Side-chain swaps in a nanobody against ThiS

The target was the thiamine biosynthesis protein ThiS from Burkholderiales: MSPDFLTIHTDRGPLRLPVGSTLADAVGLLLQAAPDAATVATAVNGEFVARSARADHALHDGDTVLCFSPITGG

The starting nanobody, numbered sequentially along its chain: EVQLVESGGGVVQPGGSLRLSCAASGFTLSNYFMYWYRQAAGIERELIASIFISGRIEYVDSVKGRFTISRDNSENTMYLQMNSLRAEDTGLYYCAKDDVDLSGWYSDFPPTLYWGQGTLVTVSS

Predicted complex (target, then binder):
Amino acid sequence: MSPDFLTIHTDRGPLRLPVGSTLADAVGLLLQAAPDAATVATAVNGEFVARSARADHALHDGDTVLCFSPITGG
Amino acid sequence: EVQLVESGGGVVQPGGSLRLSCAASGFTLSNYFMYWYRQAAGIERELIASIFISGRIEYVDSVKGRFTISRDNSENTMYLQMNSLRAEDTGLYYCAKDDVDLSGWYSDFPPTLYWGQGTLVTVSS
């Protein structure tokens, strides 16, 4: 059987993750799609989450996760 | 090309231990959700352990405290240490890679998993 999944909403569309995933898991996948982004800031449901807190920030079905690039022209 | 090769299965007495290996090639193992499944005769494959991209680990209740999943990123290999083996642990053990594809977004549901060939574990009294 496949594991249960949850869906989060990102500025690039929905992303399906296994139940139990954290923000660190989501950022890991998102950075695979944009490997040139060395540093990002993240917010979950409108609240900033520090890089150090991502591994402990559990995600739930329907969460909105936004990644912000700090790069301003390079 | 993606390949997963399980090894380390064998015949063991109840209470014994085995360590399974899943050697991965064609991808970096730590960039994906990875799983161990098992399949006893006449039963569908069942998930028994997961290791997340973050390194977080989940087990089903039937193996908690007896099995330990780990990975060695320098060897691109995932392991399953199985202790206190029981007759009901007999089966074919598979590692699996989650095939999440962000380029297409929301690819398959449920996700398509890549499977290894399996390694047989027999626990005989």

All structures and binding effects described here were predicted by computation, not measured.

1. The first trial made the swap Y32H in the binder's CDR1, where Tyr32 only grazed the target's Gln32. Predicted affinity rose sharply, and this became the best design so far. His32 made equally little contact with Gln32, so the contacts did not explain the gain.

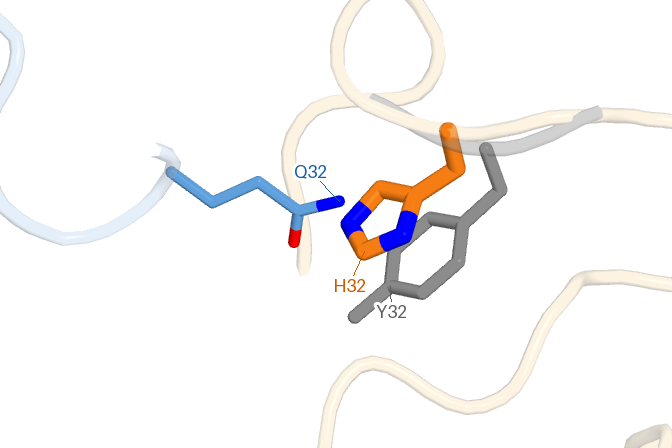
Y32H beside target Gln32, with the old side chain in gray, the new one in orange and the target in blue. In every panel, a dashed line is a polar contact in that particular model; the description keeps to bonds found in a majority of the models.

2. I53V+S54E changed two CDR2 residues whose backbones hydrogen-bonded to the target's Asp25. Ser54 also bonded to Asp25 through its side chain and lay against target Ala24, while Ile53 rested on target Leu29. The calculation strongly disfavored the pair. No reliable bound arrangement emerged. A glutamate beside Asp25 could plausibly cause charge repulsion, though the trial did not separate the swaps.

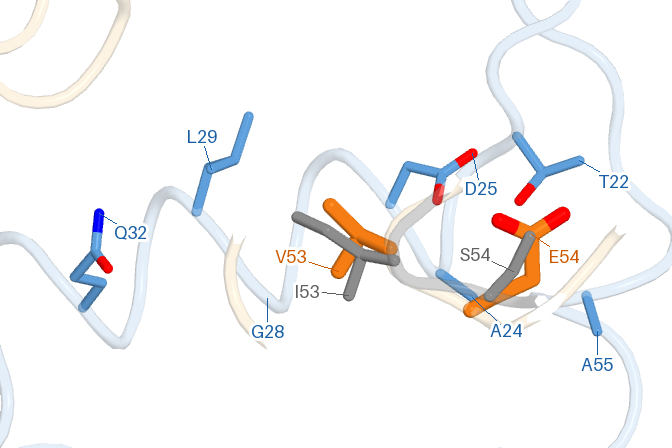
I53V+S54E near target Ala24, Asp25, Gly28 and Leu29.

3. F33Y+S107Y altered binder Phe33, which lay against the target's Leu17, Pro18, Asp25 and Leu29, and CDR3's Ser107, which skimmed target Pro14 and Arg16. Predicted binding was reduced. Tyr33 kept the old contacts and added a hydrogen bond to target Ser21, Tyr107 stayed peripheral, and binder Tyr35 lost its contact with target Pro3. An extra hydrogen bond was thus no guarantee of improvement.

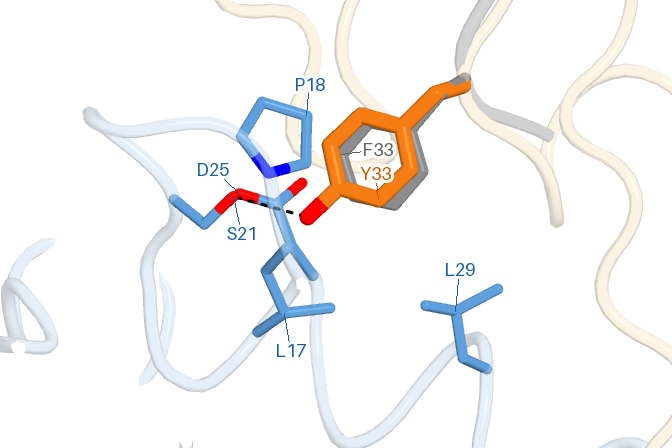
F33Y among target Leu17, Pro18, Ser21, Asp25 and Leu29.

4. Y106I+S107P replaced CDR3 neighbors that lightly touched the target's Pro14 and Arg16, with Tyr106 also near target Arg12. The result was a predicted loss. The binder shifted, settling Ile106 against target Arg12, Pro14 and Leu15 and moving Tyr35 from target Pro3 to Phe5 and Pro18. Binder Asn31 and Ile53 lost their backbone hydrogen bonds to target Gln32 and Asp25, which may have outweighed the new packing.

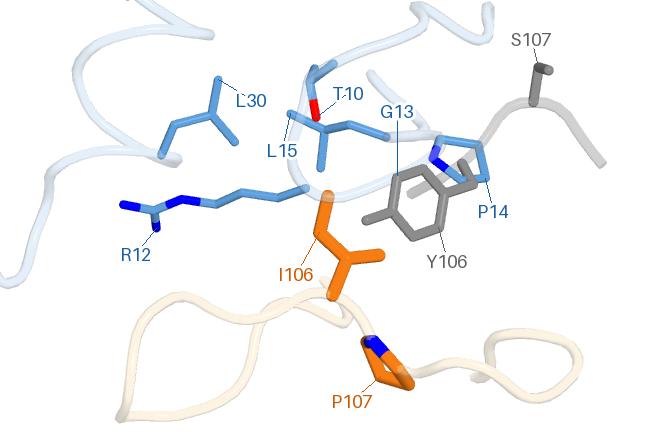
Y106I+S107P near target Arg12, Pro14 and Leu15, with the old binder laid onto the new pose.

5. F52H+W105I exchanged two aromatic binder residues: Phe52, against the target's Gly20, Ser21 and Asp25, and Trp105, against its Leu15. This variant was expected to be a much weaker binder. It could not be placed on the target with confidence. Shrinking two broad nonpolar surfaces was a likely cause, but either swap might have dominated.

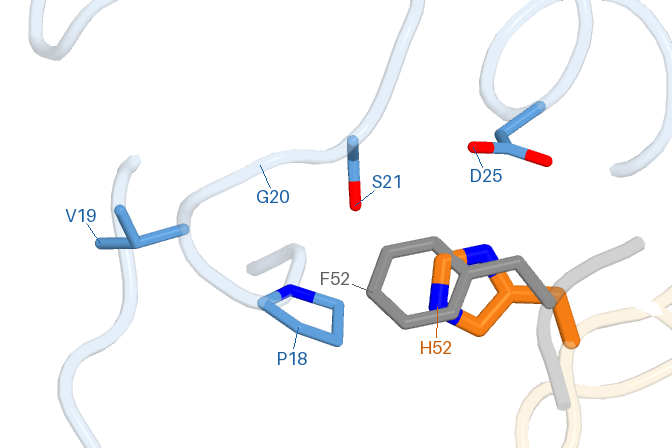
F52H beside target Pro18, Val19, Gly20, Ser21 and Asp25.

6. Y35F+Y106R removed the hydroxyl from binder Tyr35, which contacted target Pro3, and put a charge in place of Tyr106, at the fringe of target Arg12, Pro14 and Arg16. Predicted affinity fell steeply. The modelled complex was too uncertain to read contacts from. Repulsion between Arg106 and the target's arginines was one possibility, and a role for the missing hydroxyl was another.

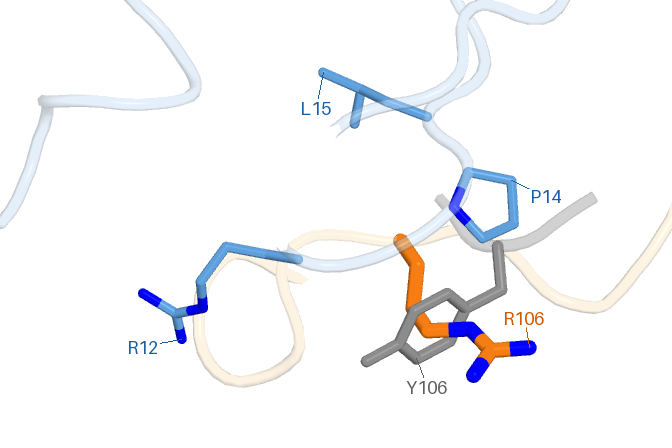
Y106R near target Arg12, Pro14 and Leu15.

7. P111I replaced a CDR3 proline that sat against the target's Phe5 and Arg16. The calculation disfavored the swap. Ile111 touched the same residues, leaving no obvious explanation in the contacts. Proline restricts the backbone, so it may have helped hold the loop in shape.

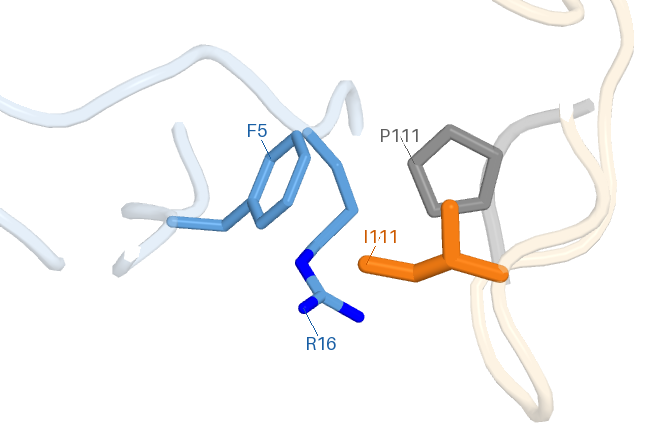
P111I with target Phe5 and Arg16.

8. S54N changed only binder Ser54, which nestled against target Ala24 and hydrogen-bonded to Asp25 through both backbone and side chain. A large predicted loss followed. As with the glutamate variant in trial 2, no dependable pose was found. Because asparagine is neutral, charge repulsion could not account for both results, and the site probably needed serine's small size and well-placed hydroxyl.

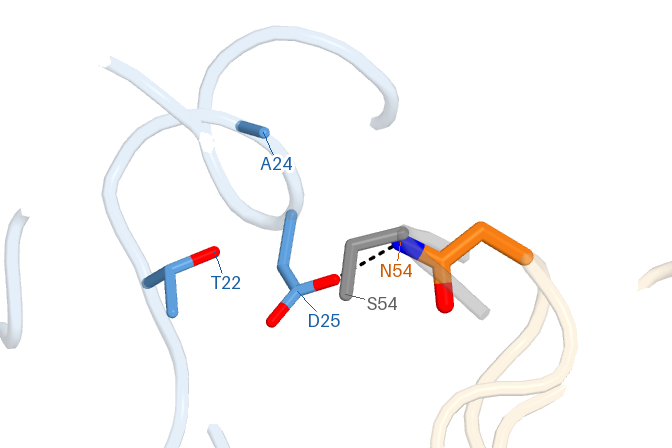
S54N beside target Thr22, Ala24 and Asp25.

9. S107W put a bulky ring in place of binder Ser107, which had only brushed the target's Pro14 and Arg16. Predicted binding was greatly reduced. The binder's position on the target became uncertain. Variants with tyrosine or proline here had also lost ground, albeit with other swaps, suggesting that the loop needed a small, adaptable residue.

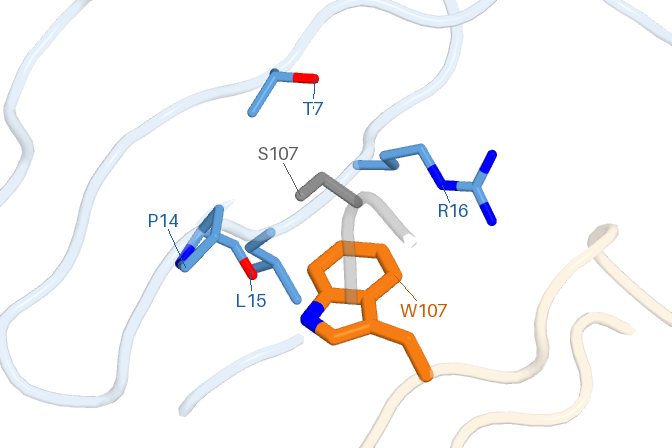
S107W near target Thr7, Pro14, Leu15 and Arg16, with the variant laid onto the earlier design's pose.

10. R56K+V100I combined two conservative swaps. Binder Arg56 lay on target Gly20 and hydrogen-bonded to its backbone, while Val100 in CDR3 scarcely reached target Gln32. Predicted binding was improved, and both swaps joined Y32H in the best design so far. Lys56 kept the hydrogen bond without the packing, and Ile100 met Leu29 on the target's helix. That nonpolar contact was a plausible source of the gain, although neither swap was tested alone.

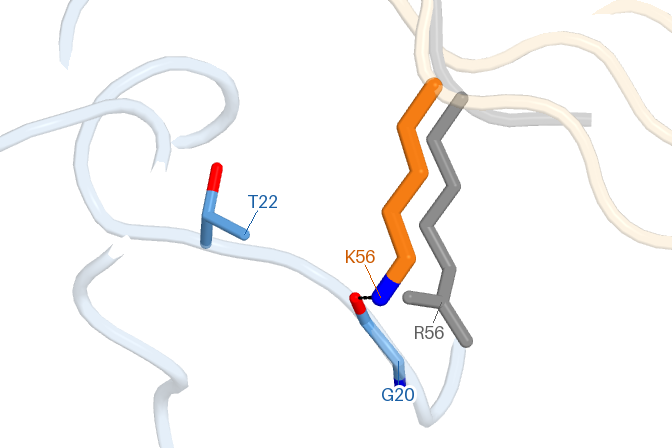
R56K beside target Gly20 and Thr22.

11. N31T altered CDR1's Asn31, which leaned on target Gln32 and made a backbone hydrogen bond to it. Predicted binding was essentially unchanged, and the swap was not kept. Thr31 preserved the bond but not the packing, and binder Tyr37 stopped packing against target Met1. The backbone seemed to matter more here than the side chain.

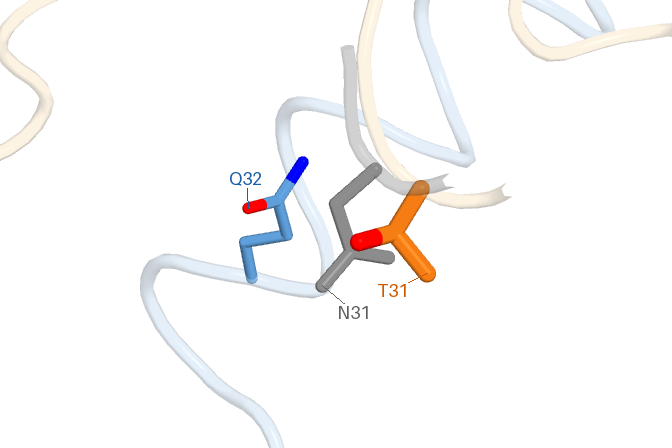
N31T next to target Gln32.

12. D98L replaced a CDR3 aspartate that had no consistent contact with the target. The calculation favored this swap, and it was carried into the best design so far. Leu98 lay against the target's Phe5 and Pro18. These nonpolar rings probably suited a hydrocarbon side chain better than a carboxylate, which is costly to remove from water.

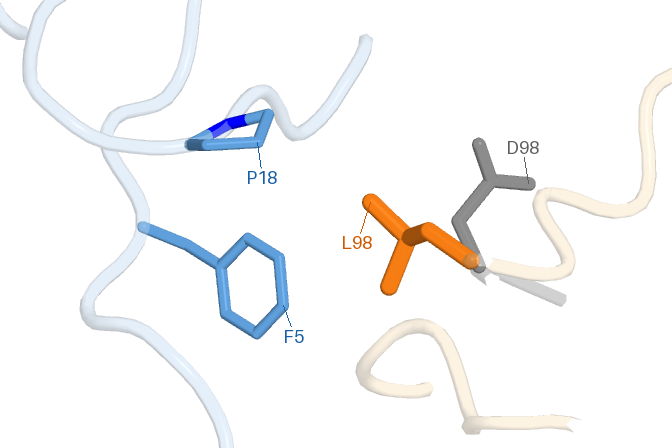
D98L with target Phe5 and Pro18.

13. I53R introduced a positive charge at binder Ile53, which by then rested on the target's Gly28 and Leu29 and still made its backbone hydrogen bond to Asp25. Predicted affinity dropped markedly. Arg53 touched all of those residues, but the hydrogen bond was gone and no salt bridge replaced it. The long side chain may have disturbed the loop's close fit against the helix.

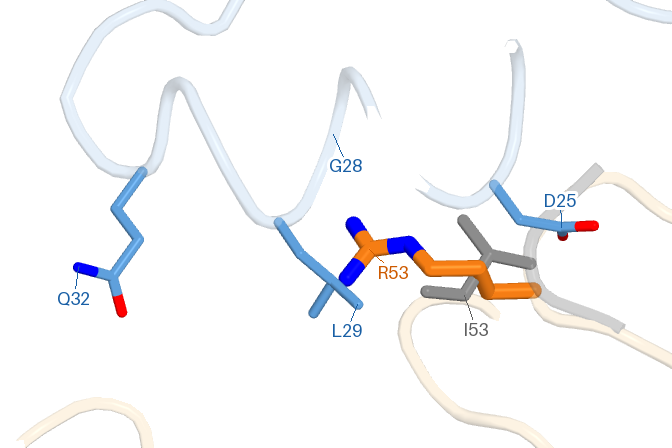
I53R alongside target Asp25, Gly28, Leu29 and Gln32.

14. F52R placed arginine where the binder's Phe52 ring covered target Gly20, Ser21 and Asp25. The swap was heavily disfavored by the calculation. Arg52 formed a salt bridge with Asp25 and a hydrogen bond to the Gly20 backbone, but it no longer lay on Ser21, and binder Lys56 lost its own bond to Gly20. The new polar contacts apparently could not repay the loss of the ring and the competition with a neighbor.

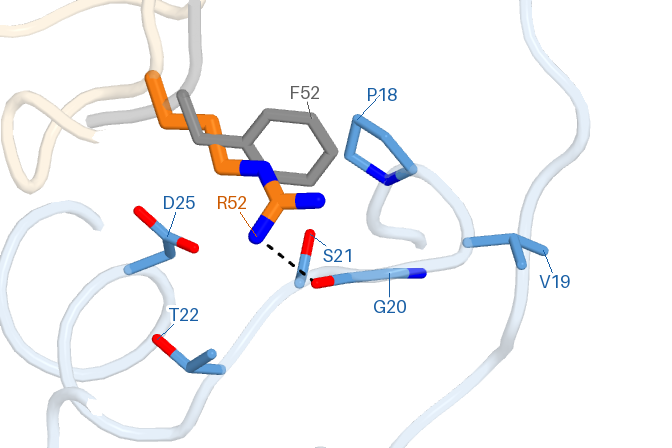
F52R near target Gly20, Ser21, Thr22 and Asp25.

15. E58I removed a CDR2 charge that made only glancing contact with the target's Val19 and Gly20. Predicted affinity held about level, so the best design so far kept Glu58. Ile58 merely brushed Val19, while binder Phe52 gained contact with target Pro18. This position was probably too peripheral for a nonpolar side chain to bury much surface.

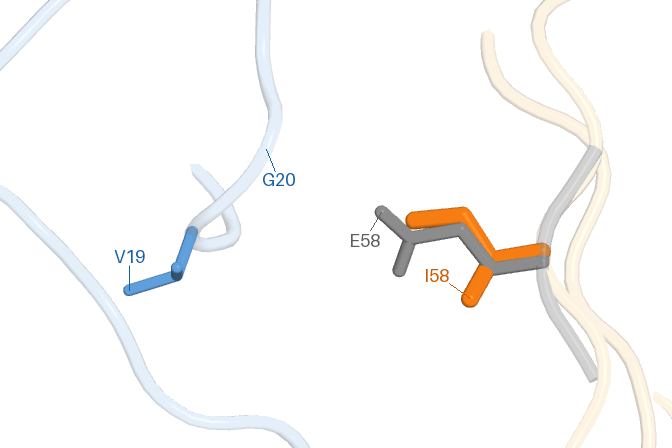
E58I beside target Val19 and Gly20.

16. N31H+F52W enlarged binder Asn31, at the target's Gln32, and binder Phe52, over its Gly20, Ser21 and Asp25. The variant was expected to be a weaker binder. His31 retained both the backbone hydrogen bond and the packing. Trp52 covered target Pro18, Gly20 and Ser21 but left Asp25, while binder Ile53 and Pro110 gained packing against target Asp25 and Phe5, respectively. The larger ring may have fitted less well, though a cost from His31 could not be excluded.

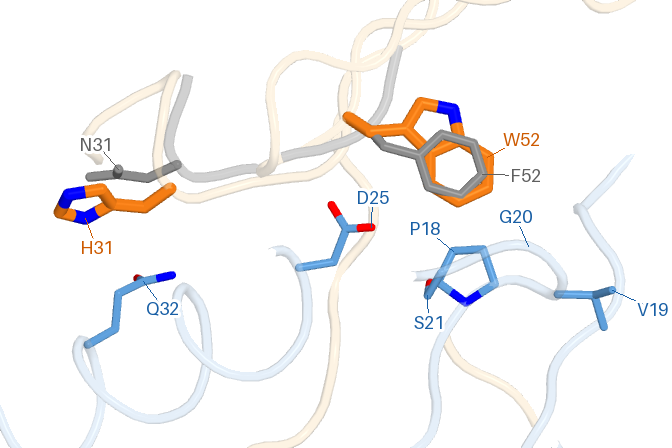
N31H+F52W with target Pro18, Gly20, Ser21, Asp25 and Gln32.

17. F52L kept binder position 52 nonpolar but removed the ring that spanned target Gly20, Ser21 and Asp25. The predicted loss was large. Leu52 reached only Asp25. Taken with the histidine, arginine and tryptophan variants, this suggested that the site preferred a flat, nonpolar ring of phenylalanine's size.

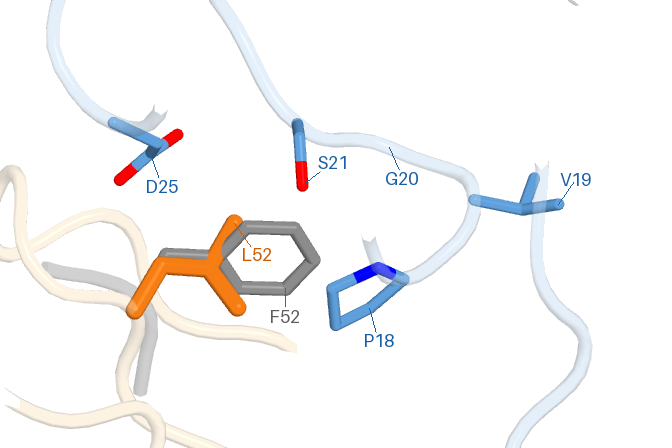
F52L among target Pro18, Val19, Gly20, Ser21 and Asp25.

18. K56H+L98D changed binder Lys56, hydrogen-bonded to the backbone of target Gly20, and binder Leu98, seated on target Phe5 and Pro18. Predicted affinity fell a long way. His56 lost the bond, and Asp98 made no lasting contact. The binder's framework residues Tyr37, Arg45 and Trp115 also stopped packing against target Met1, although Phe52 picked up target Pro18. Trial 12 implied that losing the leucine contributed, but the histidine's share remained unknown.

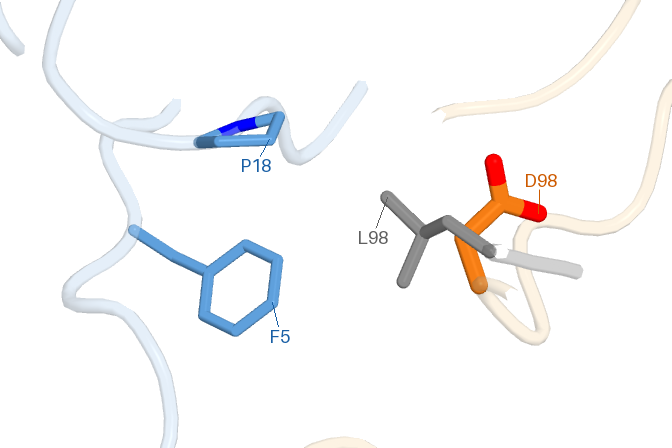
L98D with target Phe5 and Pro18.

19. D108Y replaced a CDR3 aspartate that was only marginally in touch with the target's Arg16. The calculation showed no clear preference, and the swap was left out. Tyr108 was just as loosely engaged, while binder Pro110 gained contact with target Phe5. Neither a charge nor a ring seemed to contribute much at position 108.

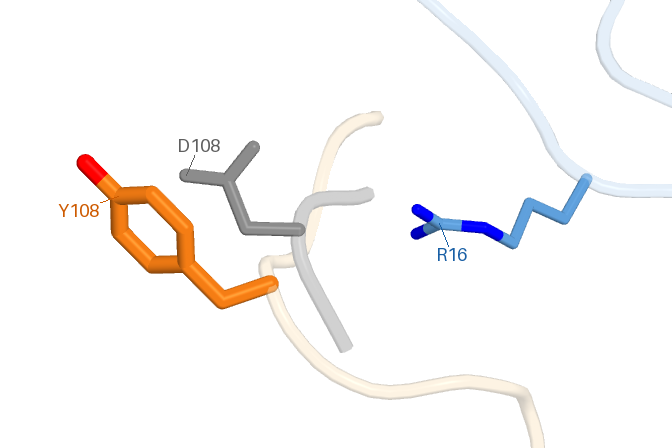
D108Y next to target Arg16.

The best design overall came from trial 12 and carried Y32H+R56K+D98L+V100I. Its interface was modelled with confidence, and it was expected to be a much stronger binder than the starting nanobody.

Its sequence was: EVQLVESGGGVVQPGGSLRLSCAASGFTLSNHFMYWYRQAAGIERELIASIFISGKIEYVDSVKGRFTISRDNSENTMYLQMNSLRAEDTGLYYCAKLDIDLSGWYSDFPPTLYWGQGTLVTVSS

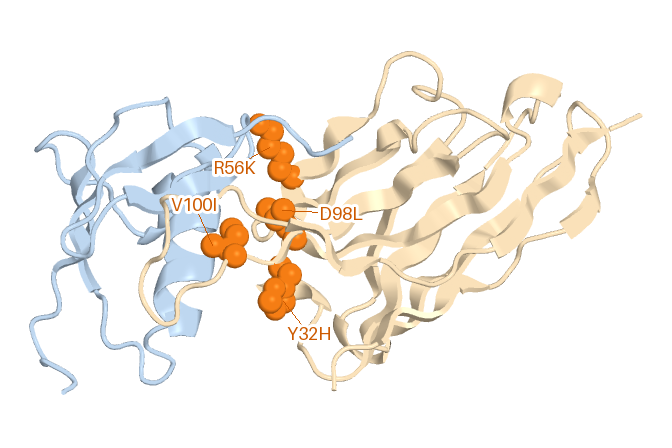
The whole final complex, with the target in pale blue, the binder in pale orange and the side chains that differ from the start as orange spheres.

Taken together, the predictions favored a closely fitted CDR2 around the target's Gly20 and the helix bearing Asp25. On the binder, that meant phenylalanine at 52, isoleucine at 53 with its backbone bonded to Asp25, a small serine at 54 bonded to the same aspartate, and a long hydrogen-bond donor such as lysine at 56 reaching Gly20.

They also favored nonpolar side chains over the target's nonpolar patches. In the final model, binder Phe33 covered target Leu17 and Pro18, Leu98 and Pro111 shared target Phe5, Ile100 and Leu102 met target Leu29, and Trp105 lay against target Arg12, Leu15 and Leu30. Framework residues gathered around target Met1. Histidine was strongly preferred to tyrosine at binder position 32, for no evident reason, and serine was preferred at 107, where its backbone bonded to target Arg16 in the final model.

Binder positions 31, 58 and 108 tolerated the single swaps tried, without predicted benefit. The predictions argued against arginine at 52 or 53 despite the nearby aspartate, larger residues at 54 or 107, aspartate at 98, and giving up the phenyl ring at 52 or the proline at 111.